Designing a minibinder against a RidA enamine deaminase

A phenylalanine sits in a loop between a helix and a strand of our target, the enamine deaminase RidA from Winogradskyella sediminis. All structures and binding outcomes here are computed, and none has been measured.

Target sequence: MRPEVEKAYGYSHAVKIGNSIKISGAVSMDDKGNPTAIGDIEQQIKNCYDDLEKILNHYGCTFDDVIKEDIFTTDMAQMLEKSAYRAEIYKNGFPTGSWLEVKRLALPEFLVEIELEAHKVE

Starting binder: SRRYLYIFELYDEDGNLIRVYVIDVDDDDPDDREKLEDAILKIAEILKKFPGLRVRIFVTLVN

This is the structural model for those sequences.
């Protein structure tokens, strides 16, 4: 997690409420909040899932606990073409959710943002 | 296993809904997963060929 980025932009990366974990949208950035993998949506997707995995693991969850995934992209054709990587992420079933094309994300270098909700299954 | 509907809504440049694709996926069925991946790639090709089109995708559990 990036405490200095959270303070600068006024948000938390994740909140746990009971058995539910709500995770802010992940984008491809370094520890200082600078965009990474500029122009490379495939690598940005991988970087998003790397960050999301760290957050999930911090709360004792894995991608198997994810119940909702929302994907926001500035290039839906490329997002769809590169989306096969998600099968390596969700080996035991895909979450529900929506995929939307947007005009832009918080910074123009961000091509994709992935937002998750997880729930610990009993 | 879980069963999902993948709903692809295709819109023209004027915002009119011109087509809906619905793919019924049993999450444990490799044939259903392959059918879904094929549809995703075909829609990606359509968007590249016709860049004025837009798609929205909804995934819902149907159990």
């Amino acid at each position: 997690m990036r405490p200095e980025v959270e303070k600068a932009y006024g948000y938390s990366h994740a909140v746990k409420i009971g058995n539910s974990i709500k995770i802010s949208g992940a984008v491809s950035m370094d520890d200082k909040g600078n965009p990474t993998a500029i122009g490379d949506i495939e690598q940005q997707i991988k970087n998003c899932y790397d960050d999301l995995e760290k957050i999930l693991n911090h709360y004792g969850c894995t991608f198997d606990d994810v119940i909702k995934e929302d994907i926001f992209t500035t290039d839906m054709a490329q997002m769809l073409e590169k989306s096969a990587y998600r099968a390596e992420i969700y080996k035991n079933g895909f979450p529900t959710g929506s995929w939307l094309e947007v005009k832009r994300l918080a910074l123009p270098e961000f091509l994709v943002e992935i937002e998750l909700e997880a729930h610990k299954v009993e | 296993s879980r069963r999902y509907l993948y709903i692809f809504e295709l819109y023209d440049e004027d915002g009119n809904l011109i087509r809906v694709y619905v793919i019924d996926v049993d999450d444990d069925d490799p044939d259903d997963r392959e059918k879904l991946e094929d549809a995703i790639l075909k829609i990606a090709e359509i968007l590249k060929k016709f860049p004025g089109l837009r798609v929205r995708i909804f995934v819902t559990l149907v159990n």

The starting design cannot be placed on the target with confidence. Each trial mutates the baseline, the best design so far.

What does I40A + A44L do in the binder's helix? Computed binding goes down. One hydrophobic side chain shrinks and another grows, but with no reliable pose before or after, contacts cannot explain the result.

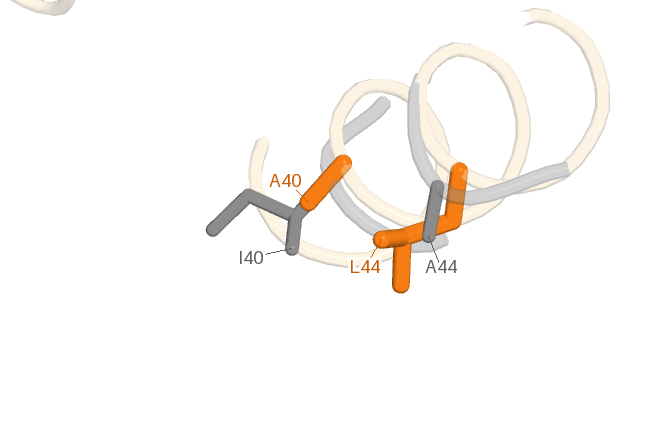
A44L + I40A with the old binder laid onto the new pose, old side chains gray and new ones orange; target residues, blue in close-ups, are too distant to appear. Each close-up shows one of several predicted models, with close polar atoms joined by dashes; only those that persist from model to model count as bonds in the text.

What about I40M + I57L, in the helix and third strand? The pair is predicted to boost binding and becomes the baseline. A confident pose emerges, with binder Met40 against target Leu80 and Trp99. Binder Leu57 also rests on Trp99, and their backbones hydrogen-bond. Both new side chains lack isoleucine's branch next to the backbone, which may help them fit this hydrophobic patch.

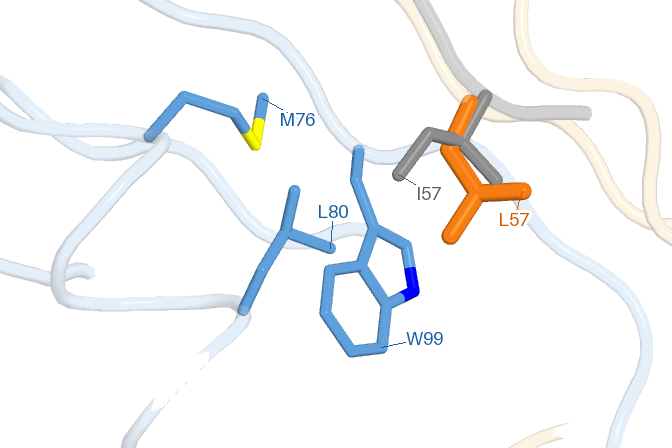
I57L with target Met76, Leu80 and Trp99.

How does L47K + V59N fare? Computed binding hardly moves, and the baseline stays. In the binder's helix, Lys47 keeps leucine's contact with target Ala77, gives up Met76 and forms a salt bridge to Glu101. In the third strand, Asn59 retains valine's packing on target Thr96 and backbone bond to Gly97, adding hydrogen bonds to Pro95, Thr96 and Gly97. The cost of pulling polar groups out of water may cancel these gains.

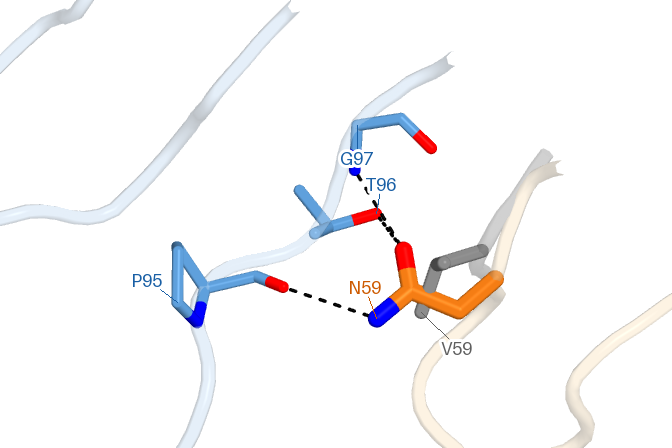
V59N with target Pro95, Thr96 and Gly97.

Does L41N + I43V in the helix make a difference? Predicted binding is about level, so neither is kept. Binder Leu41 lies against target Glu81, whereas asparagine only grazes Glu81 and Leu80. Binder Val43 still reaches Leu80 as isoleucine does, suggesting some tolerance for smaller side chains here.

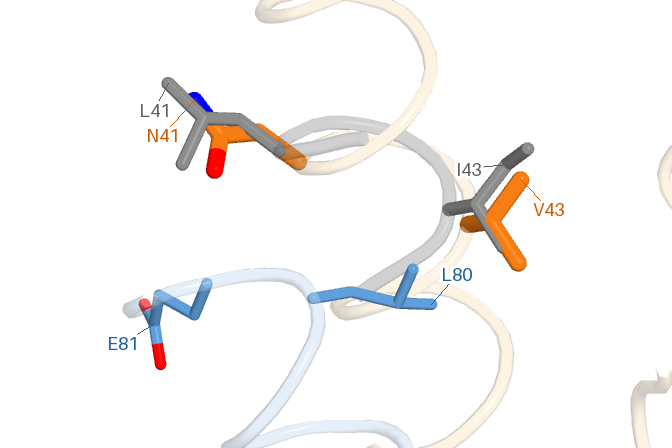
L41N + I43V with target Leu80 and Glu81.

What happens with L47F + K48W, farther along the helix? This is computed to be strongly unfavorable and is discarded. In the baseline, binder Leu47 covers target Met76 and Ala77, and binder Lys48 forms a salt bridge with target Glu81. With the aromatics, the pose becomes uncertain. Crowding, the missing charge or both could be responsible.

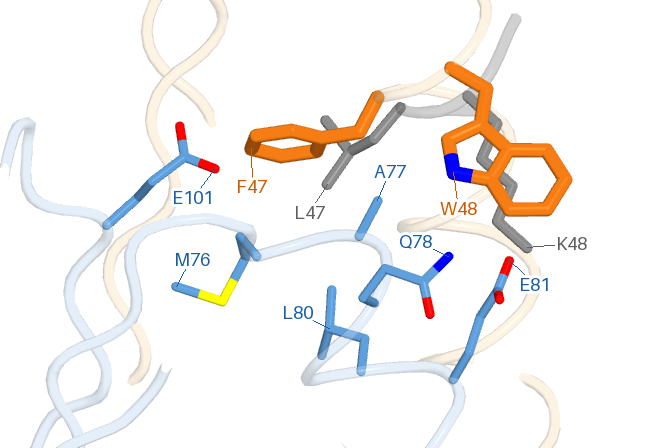
L47F + K48W with target Met76, Ala77, Gln78, Leu80, Glu81 and Glu101.

And M40V alone? It is predicted to diminish binding, so methionine stays. Binder Met40 spans target Leu80 and Trp99, while valine leaves no dependable pose. The designs with isoleucine or alanine here also lack one, so methionine's flexible reach probably matters.

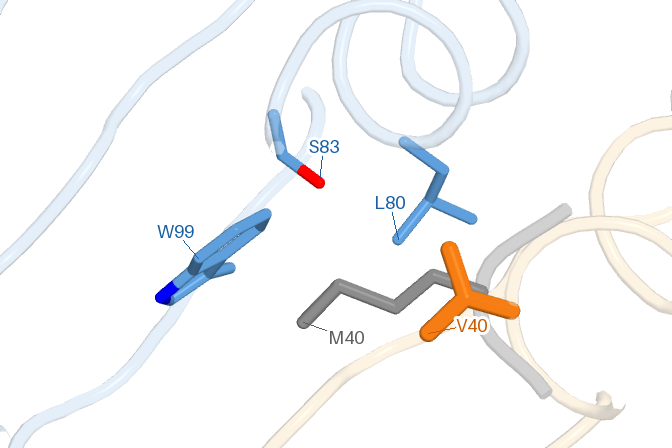
M40V with target Leu80, Ser83 and Trp99.

Where does Y6D + E37D lead? Computed binding is essentially unchanged, as is the baseline. Binder Tyr6, in the first strand, only brushes target Phe94, and binder Glu37, in the helix, only brushes target Ala84. Neither aspartate holds a contact, but there seems little to lose in this pose.

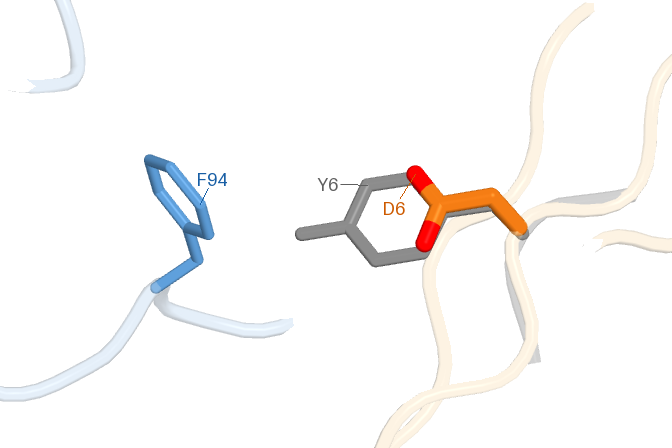
Y6D with target Phe94.

What comes of D27A + F58H? Computed binding goes up sharply, giving a new baseline. In a binder loop, Asp27 lies on target Gly93, while its replacement, alanine, meets Phe94. In the third strand, Phe58 skims target Gly97 and Ser98, whereas histidine hydrogen-bonds to Ser98.

Elsewhere, binder Tyr4 gains contact with target Gly93, binder Val25 with target Phe94, and binder Arg33 with the backbone of target Lys91. Removing a charge near the aromatic ring may let the target's loop settle in, though the mutations' separate contributions are unknown.

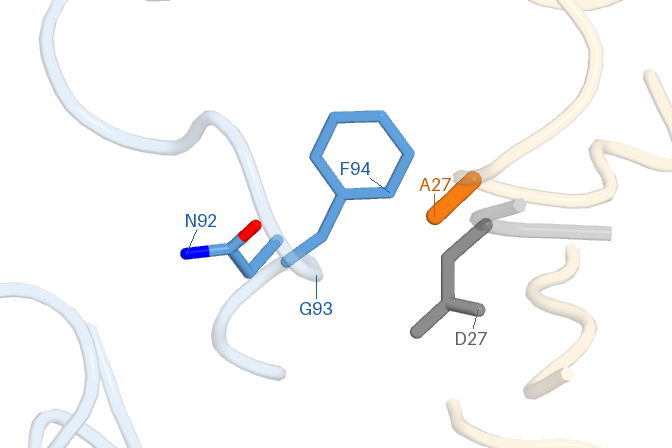
D27A with target Asn92, Gly93 and Phe94.

What is the effect of R2E + Y4R, near the binder's N-terminus? The pair is computed to be unfavorable and is dropped. Glu2 loses arginine's faint contact with target Asn92 and Gly93. Arg4 keeps tyrosine's hydrogen bond to the target Phe94 backbone but packs against Thr96 instead of Gly93 and Phe94. Binder Val25 also leaves Phe94, and new contacts from binder Ala27 and Leu61 apparently do not compensate.

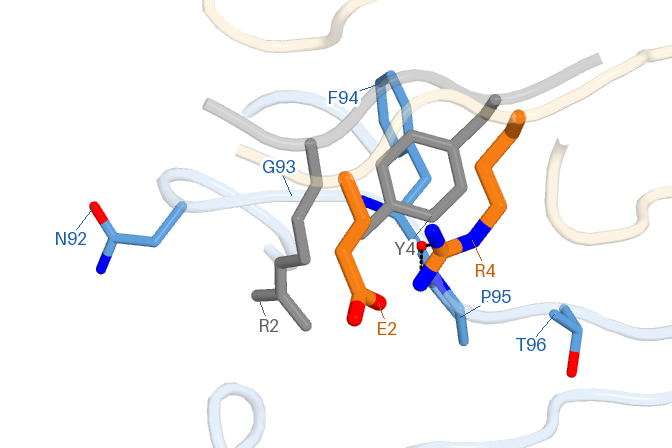
Y4R + R2E with target Asn92, Gly93, Phe94, Pro95 and Thr96.

How does V25Q play out in the second strand? Computed binding goes down steeply, and valine stays. Binder Val25 presses on target Phe94, but polar glutamine finds no lasting partner. Binder Tyr4, Ala27 and Arg33 also lose contacts with the target's loop, and binder Glu45 comes near the like-charged target Glu81. Valine seems to support a whole cluster.

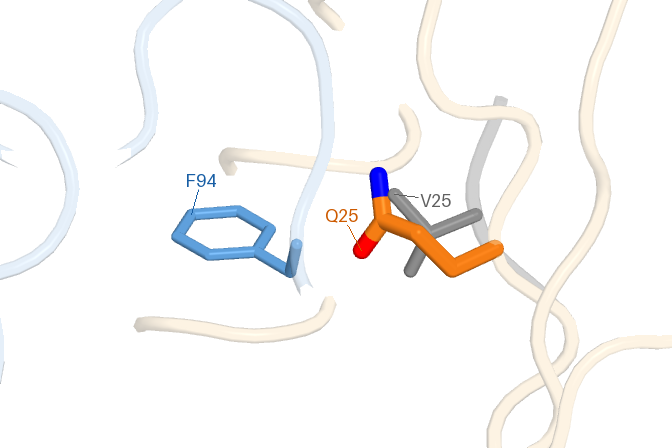
V25Q with target Phe94.

What does Y6E + L41K bring? It is predicted to diminish binding greatly and is set aside. Binder Tyr6 now packs against target Phe94, which glutamate scarcely reaches, and binder Val25 and Ala27 lose that ring too. Binder Lys41 has less contact than leucine with target Glu81 and forms no salt bridge. Aspartate at position 6 was tolerated earlier, so the position may matter more in this pose, although Lys41 could also be responsible.

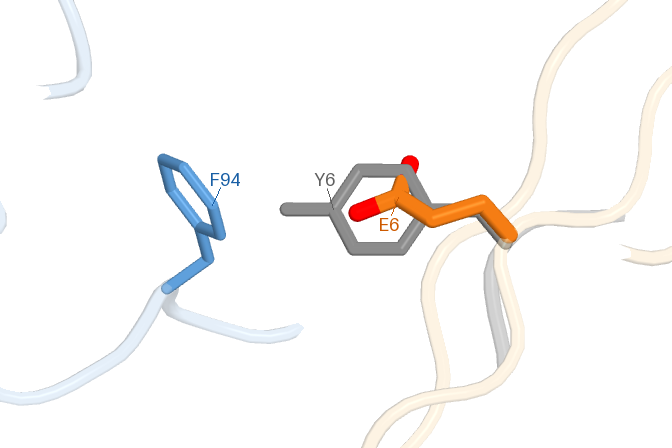
Y6E with target Phe94.

What follows from R33E in the helix? The charge reversal is computed to be highly unfavorable, so arginine remains. Binder Arg33 lies against target Phe94 and hydrogen-bonds to the backbone of Tyr90 and Lys91. Glutamate is shorter, cannot donate such bonds and holds no contact. Binder Tyr6, Val25 and Ala27 all lose Phe94, suggesting that arginine secures the loop.

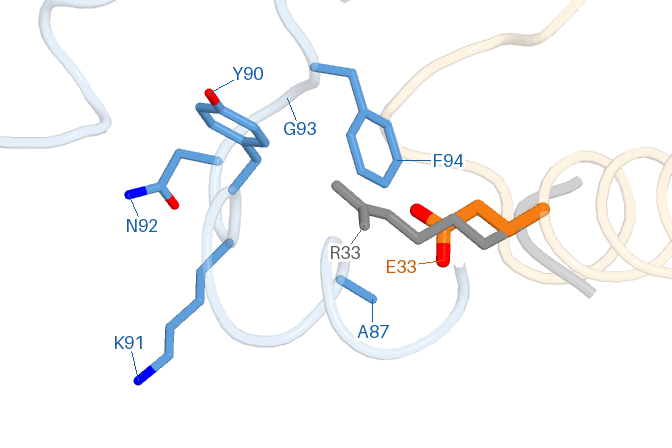
R33E with target Ala87, Tyr90, Lys91, Asn92, Gly93 and Phe94.

Does Y6F change anything? Computed binding goes up, and the mutation joins the baseline. Either ring at binder position 6 packs against target Phe94, so the contacts do not explain the gain. Shedding the hydroxyl may suit these nonpolar surroundings.

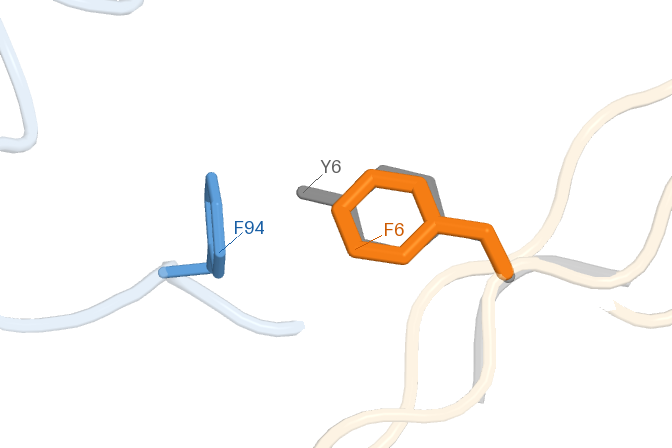
Y6F with target Phe94.

How about R56E + T60V in the third strand? The pair is computed to be favorable and is carried forward. Binder Glu56 rests on target Leu100 as arginine does, and Val60, like threonine, only skims target Thr96. Binder Val59 packs against Thr96, a contact the preceding baseline lacks. The strand may sit better, but neither mutation can be singled out.

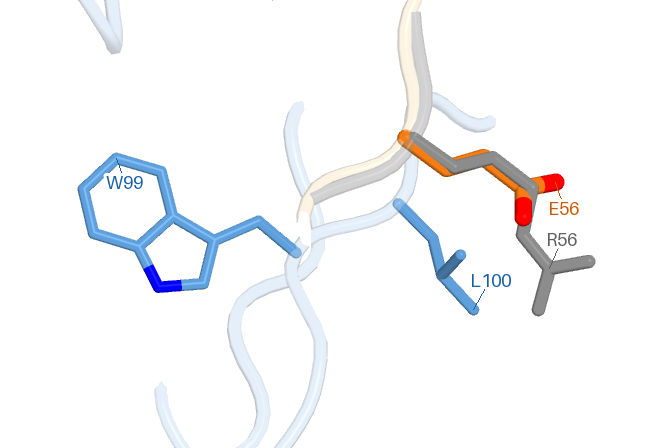
R56E with target Trp99 and Leu100.

What does V55R + L57F do in the same strand? It is predicted to diminish binding substantially and is not kept. Where binder Val55 grazes target Met76, arginine packs against Met76 and Glu101 and forms a salt bridge with the latter. Binder Phe57 preserves leucine's interactions with target Trp99 and adds Met76 and Leu80, while binder Glu56 loses target Leu100. The added contacts do not account for the decline; the extra bulk may strain the fit.

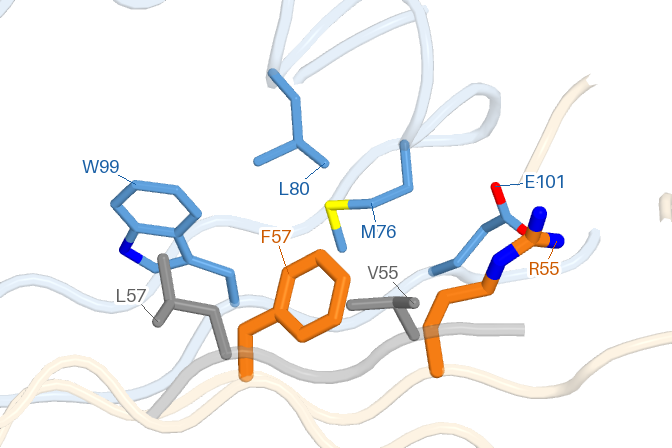
L57F + V55R with target Met76, Leu80, Trp99 and Glu101.

What results from V25F + E45W? Computed binding goes down a long way, and the baseline stands. Helix position 45 has no stable target contact with either side chain. Binder Phe25 still meets target Phe94, but binder Ala27 and Arg33 lose that ring, and Arg33 loses its bond to target Tyr90. The larger residue may displace its neighbors, though an effect of Trp45 cannot be excluded.

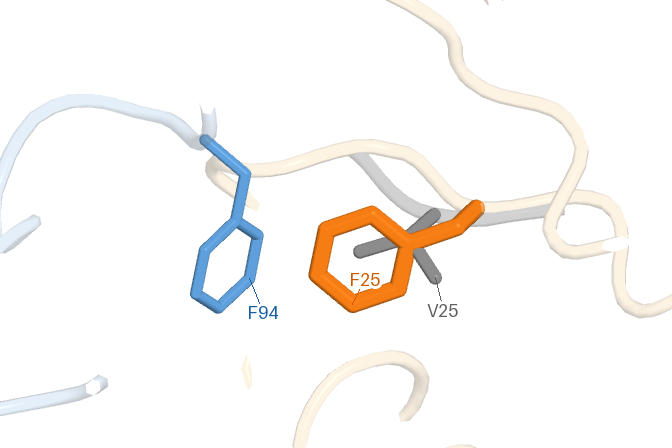
V25F with target Phe94.

The best design overall carries Y6F + D27A + I40M + R56E + I57L + F58H + T60V. It has a confidently modelled interface and far better predicted binding than the start.

Final binder: SRRYLFIFELYDEDGNLIRVYVIDVDADDPDDREKLEDAMLKIAEILKKFPGLRVELHVVLVN

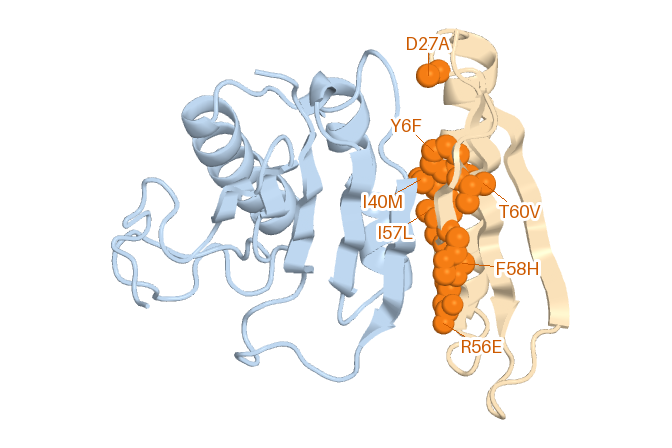
The final complex, with the target pale blue, the binder pale orange and side chains that differ from the start as orange spheres.

The predictions favor surrounding target Phe94 with binder aromatics at positions 4 and 6, compact nonpolar residues at 25 and 27, and Arg33 bonding to the loop's backbone. At target Leu80 and Trp99 they favor the long, flexible binder Met40, with Leu47 and Lys48 meeting target Met76, Ala77 and Glu81. Binder Leu57 and Val59 pair with the target strand at Trp99 and Gly97, while binder His58 offers a hydrogen bond to target Ser98.

The predictions disfavor shortening binder Met40, making position 25 polar or reversing the charge at 33. Combinations that add bulk at 47 and 48, at 55 and 57, or at 25 and 45 also lower computed binding, and extra polar contacts alone promise no gain.